User: How does this 72-residue minibinder sit on its target, Peptidase M15 from Pseudomonadota?

Target: MKKPATVQALEDLGRVRLSKHFFMRDFLYSEISQIEGIPNIPEYPDRAIEAGRGLCGQLLEPLQERFGRIHIRSAYRAPAVNARGAENNNQYSCAANEKNYAEHIWDYPDAEGHLGGYCLHRGAGIAALV

Starting design: MMTDKELYEAADMAIKAIKNGGVSVPEGAIYFIELGLARGGDRKMIKKVAKTFEKEFPKKKKDVEEVIKFYF

Predicted complex (target, then binder):
């Protein structure tokens, strides 16, 4: 899948099922993106989907089944969105992009070359992993 | 809400997800801590259980310590 460049392409990405209870759209919302007007669109959607399927299938589905409904709060951040959140003298206090590859920035690997992704559960006001 | 036994159960699920390649070590630790806090787990026990991630993934001990420091 190419990076979405149209409203329909972005909606098609959002409709991608990651697991039994989760779709890609559940992870594409960003408060930073909304407030700052920066698009939160994966550069490499297939990598983001792979990371999301791992997260949802291996962790979120088992936890939700055992411990009850999980509400997604802060999940995927595109590099530009996270960079804005990591700037000094703003309200977001995000860690820098280098610390968020394979964390909030699902479609870019970490320093060891691993892909991954995460979201923050409702009930904790966390801007980023340090 | 969450008992100590349930905290260990949730941690084991996160450890399994890490071993299966579904999430990174710091991600698994974060999801465990966040779930424990959100569901009323005892903070001291959440921290204690989170430290088991260091034992399970000794090559990532520093990453786990950074996660724990952020929350505690």
């Amino acid at each position: 899948m190419k990076k979405p460049a149209t409203v329909q392409a972005l909606e098609d990405l959002g409709r991608v099922r990651l697991s039994k209870h989760f779709f890609m759209r559940d992870f594409l919302y960003s408060e930073i993106s909304q407030i700052e007007g920066i698009p939160n669109i994966p550069e490499y959607p297939d990598r983001a989907i792979e990371a999301g399927r791992g997260l949802c299938g291996q962790l979120l589905e088992p936890l939700q089944e055992r411990f009850g409904r999980i509400h997604i709060r802060s999940a995927y951040r595109a590099p530009a969105v996270n960079a804005r959140g990591a700037e000094n003298n703003n309200q977001y206090s995000c860690a820098a992009n280098e610390k968020n590859y394979a964390e909030h920035i699902w479609d870019y690997p970490d320093a060891e070359g691993h892909l991954g992704g995460y979201c923050l559960h409702r009930g904790a006001g966390i801007a980023a992993l340090v | 809400m969450m008992t100590d036994k349930e905290l260990y159960e949730a941690a084991d699920m996160a450890i399994k997800a890490i071993k299966n390649g579904g999430v990174s070590v710091p991600e698994g630790a974060i999801y465990f801590i966040e779930l424990g806090l959100a569901r009323g787990g005892d903070r001291k026990m959440i921290k204690k259980v989170a430290k088991t991630f260091e034992k399970e993934f000794p090559k990532k001990k520093k990453d786990v310590e950074e996660v724990i420091k952020f929350y505690f």

Reply: The binder's first helix lies along a target helix, with M13 and A17 against a largely hydrophobic patch and E6 and E9 forming salt bridges to target R66. From the second helix, Y31 and L35 meet target leucines, while E27 and R39 hydrogen-bond to the target's backbone. All structures and effects on binding are computed, not measured. Each variant is built on and compared with the reference, the best design so far.

User: What does E6Q/G22D/R39V do?

Reply: It is a far poorer predicted binder. It removes the charge pairing E6 with target R66 and the arginine that bonds to the backbone of target F67 and R69. No reliable pose emerges to show which mutation matters.

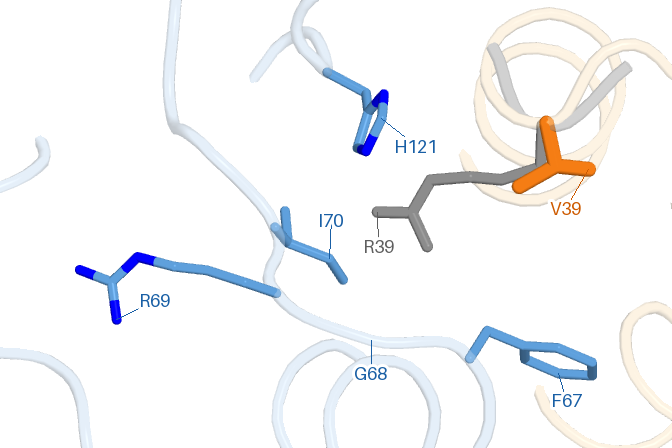
R39V is overlaid on the reference pose near target F67 and R69, with the old side chain gray, the new one orange and target residues blue. Here and below, any dashes link polar atoms that lie close in one sampled model; the text counts only contacts that most of the models share.

User: And M13F/G22W?

Reply: This comes out far behind in the prediction. Binder M13 normally rests on target P62, L63 and R66, and G22 makes a backbone hydrogen bond with target L55. Aromatic rings may crowd these sites, but the variant's placement is uncertain.

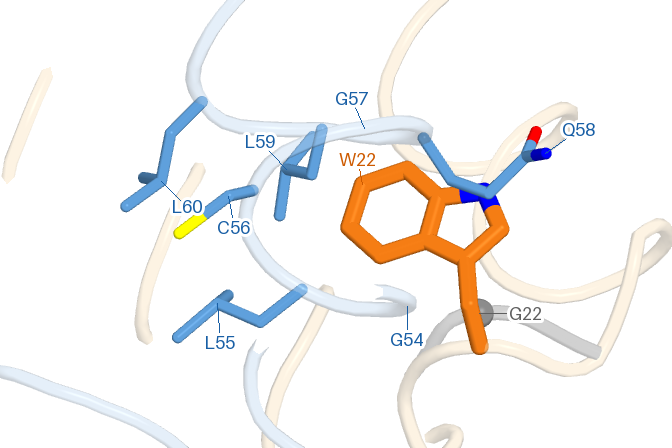
G22W is overlaid on the reference pose near target G54, L55 and Q58.

User: What about A17R/E34S?

Reply: It is predicted to be strongly deleterious. There is no dependable pose, though arginine may be too large where A17 fits against target Q58 and L59. Binder E34 has only glancing contacts to lose.

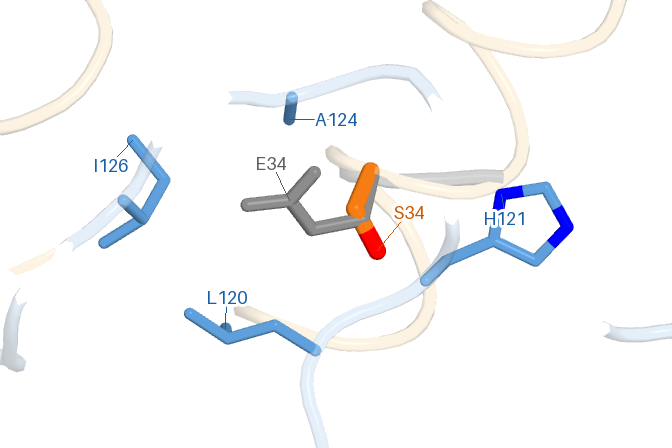
E34S is superimposed on the reference pose beside target L120 and H121.

User: How does E9R/A17S fare?

Reply: Predicted binding diminishes sharply. Position 9 trades its salt bridge to target R66 for a potentially repulsive charge, and position 17 turns polar beside target L59. Without a trustworthy pose, either explanation is an inference.

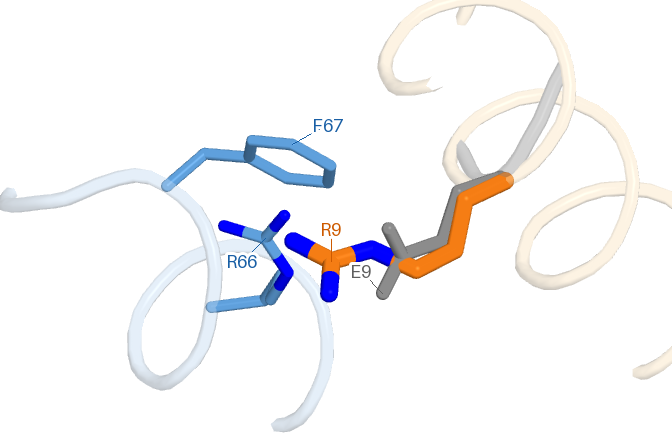
E9R is placed on the reference pose beside target R66 and F67.

User: And E6Q/P26E/R39T?

Reply: This is a much poorer predicted binder. Q6 loses the salt bridge to target R66, T39 loses the arginine's backbone hydrogen bonds, and E26 brings negative charge near target E103. Each could contribute.

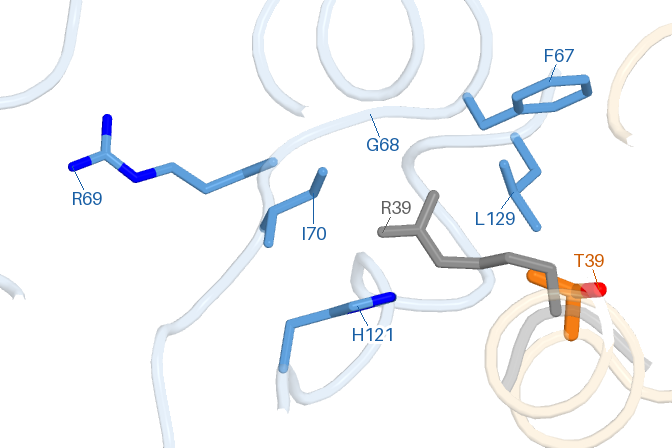
R39T is shown with target F67, G68 and R69.

User: What happens with V23W/F70I/Y71P?

Reply: It falls far behind in the prediction, with no convincing pose. Tryptophan may not fit where V23 meets target L55 and L59. Binder F70 and Y71 hardly reach the target, but proline could disrupt their helix.

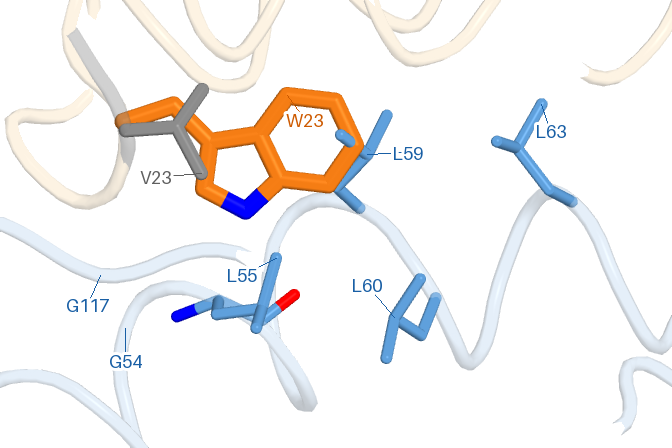
V23W is overlaid on the reference pose near target L55 and L59.

User: And A17S/A38M/Y71R?

Reply: These mutations are predicted to be highly deleterious. Serine puts a polar group where A17 meets target Q58 and L59, while the other two replace residues with marginal contacts. The pose is too uncertain to reveal a cause.

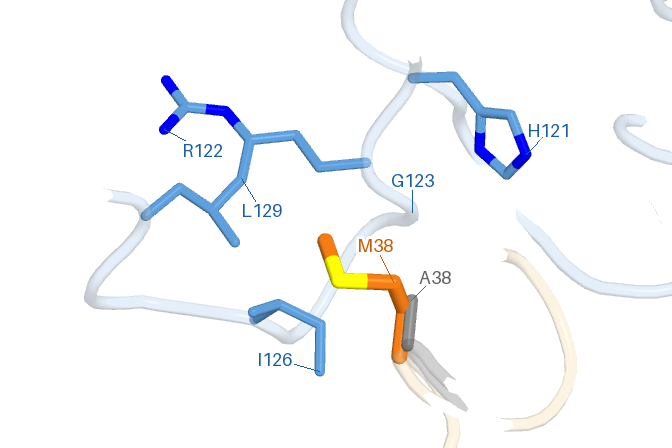
A38M appears with target H121, R122 and I126.

User: How about P26Y/R39W/F70I?

Reply: It is a poorer predicted binder. W39 rests on target G123 instead of bonding to the backbone of F67 and R69, and the pose shifts. Binder Y26 and I70 offer little or no contact in return.

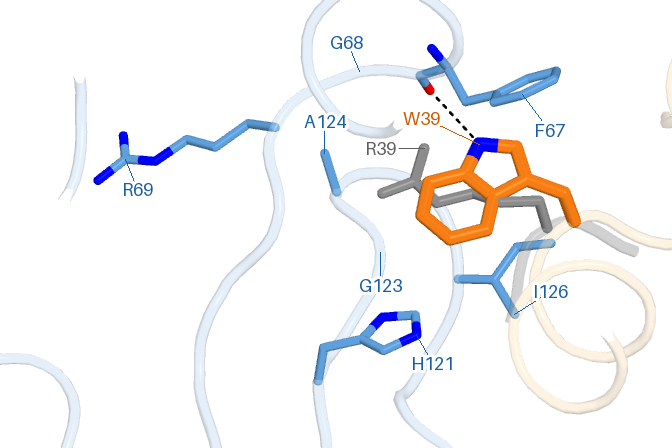
R39W is shown among target F67, R69 and G123.

User: What does E6H/P26E/F70M do?

Reply: It is predicted to be about neutral. H6 loses the salt bridge but stays against target F67. In a shifted pose, E26 grazes target R122 and binder M70 makes no lasting contact. That salt bridge seems dispensable here.

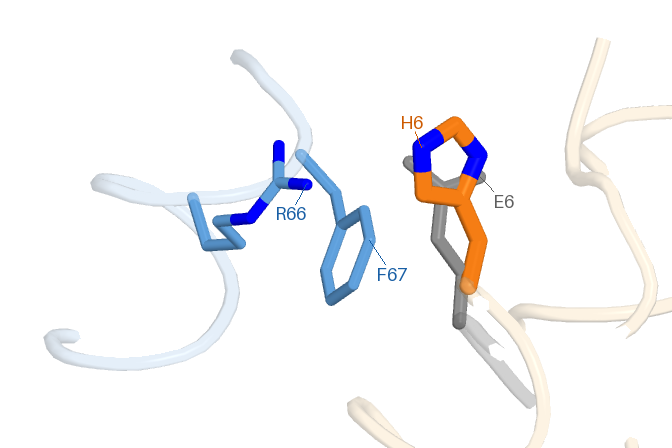
E6H appears beside target R66 and F67.

User: And M13I/S24P/E27Q?

Reply: This comes out ahead in the prediction and becomes the reference. I13 keeps contact with target P62 and L63, and P24, in the loop between the helices, settles against target G116. Q27 gives up backbone hydrogen bonds but still touches target Y118, and removes a negative charge near target E103. Less repulsion or a stiffer loop could explain the gain.

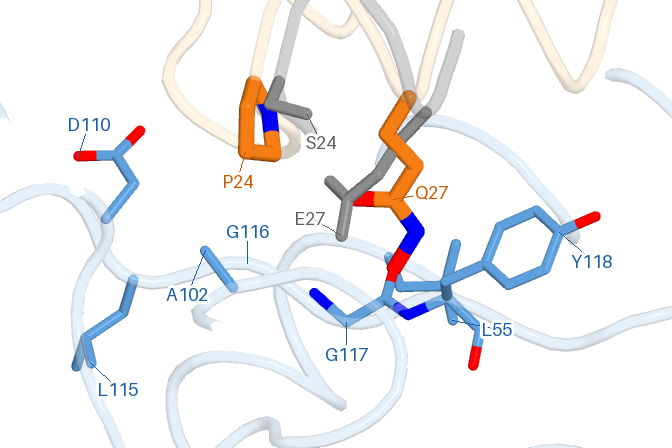
E27Q and S24P are shown with target G116, G117 and Y118.

User: What about E6Q/N20R/G22D?

Reply: It is predicted to diminish binding greatly. R20 preserves the hydrogen bond to target Q58, but Q6 loses its salt bridge and D22 loses the backbone bond to target L55. Binder V23 and P24 also shed contacts, suggesting that the loop prefers glycine's backbone freedom.

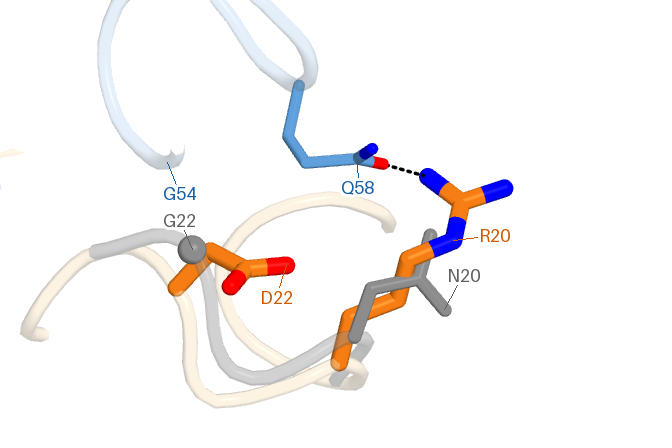
G22D and N20R appear beside target G54 and Q58.

User: How does Y31V/L35H fare?

Reply: It is a better predicted binder and the new reference. The smaller V31 keeps target L59 and meets Y118, giving up L60, L63 and C119. H35 retains target L63 and F67 and adds H121. Binder E34 gains contact with target L120, and R39 a hydrogen bond to target G68, so the pair may let the second helix seat better.

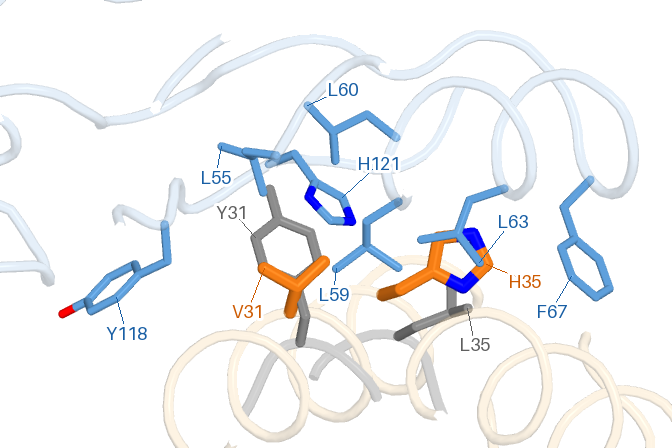
Y31V and L35H are shown with target L59, L63, F67, Y118 and H121.

User: And G22N/R39F?

Reply: This comes out behind in the prediction. F39 lies against target F67, G68, I70 and G123, but its ring cannot replace arginine's hydrogen bonds. N22 meets target G54 and Q58, while neighbouring V23 loses target L55.

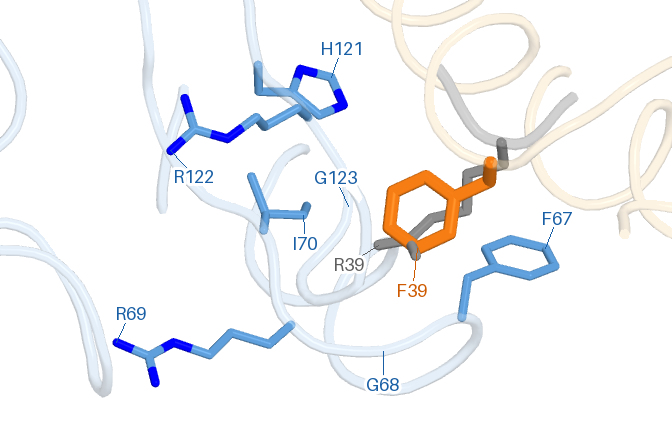
R39F appears among target F67, G68, I70 and G123.

User: What happens with E34Y/A38L?

Reply: Predicted binding is roughly unchanged, so the reference stays. Y34 keeps target L120 and adds H121, while L38 reaches target H121, R122, I126 and L129. The extra packing may merely offset losing E34's salt bridge to target R73.

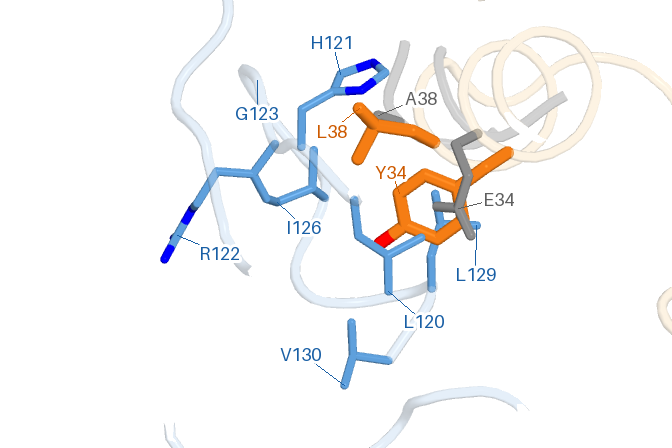
A38L and E34Y are shown with target L120, H121, I126 and L129.

User: How about E9R/I13V/A14V?

Reply: It is a far poorer predicted binder. V13 keeps target P62 and L63, and V14 gains target L59, but R9 now faces the like charge of target R66. The pose shifts, and E6 loses its salt bridge too. Repulsion plausibly contributes in both E9R variants, though neither isolates it.

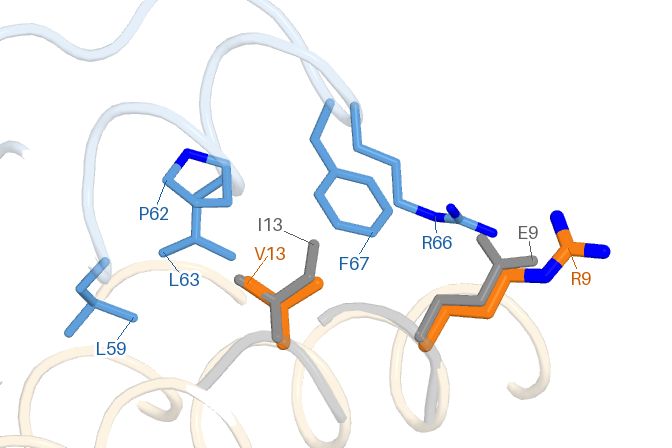
I13V and E9R appear beside target P62, L63 and R66.

User: And A17R/Q27N/G28F?

Reply: The combination is predicted to be strongly deleterious. R17 hydrogen-bonds to target G54 and Q58, and F28 meets target L55 and L59, but binder N20 loses its bond to Q58 and V23 its contact with L55. N27 retains the reference's bond to target A102 and adds one to G117, yet loses glutamine's packing. The larger residues may displace useful neighbours.

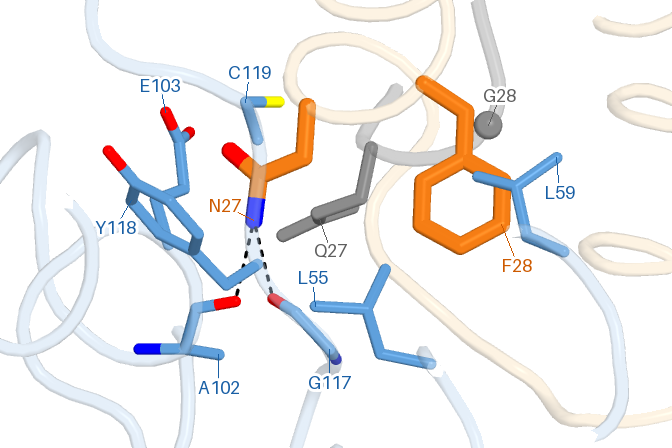
Q27N and G28F are shown with target L55, L59, A102 and G117.

User: Which design is best overall?

Reply: The best predicted binder carries M13I/S24P/E27Q/Y31V/L35H and has a confidently modelled interface.

Its sequence: MMTDKELYEAADIAIKAIKNGGVPVPQGAIVFIEHGLARGGDRKMIKKVAKTFEKEFPKKKKDVEEVIKFYF

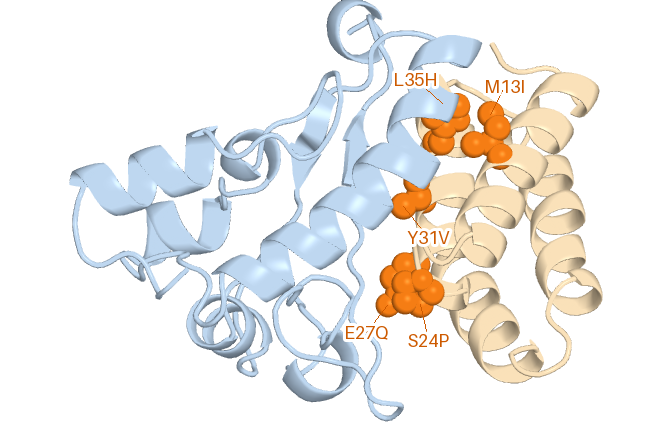
The final complex shows the target in pale blue and the binder in pale orange, with side chains that differ from the start as orange spheres.

User: What does this target want from a binder?

Reply: The predictions favor compact hydrophobic residues, such as binder I13, A17, V23 and V31, against target L55, L59, P62 and L63. They also favor P24 by target G116, neutral Q27 near target E103, and H35 touching target F67 and H121, although these gains come only in combinations. Around that core, the preferred design keeps an acid at position 9 for target R66, N20 for target Q58, glycine at 22, and R39 to bond with the target's backbone at F67 to R69.

Binder positions 6, 34 and 38 appear to tolerate some change. Judging from combined mutations, the predictions disfavor positive charge at 9, serine or arginine at 17, bulk at 22 or 23, and trading R39's hydrogen bonds for packing.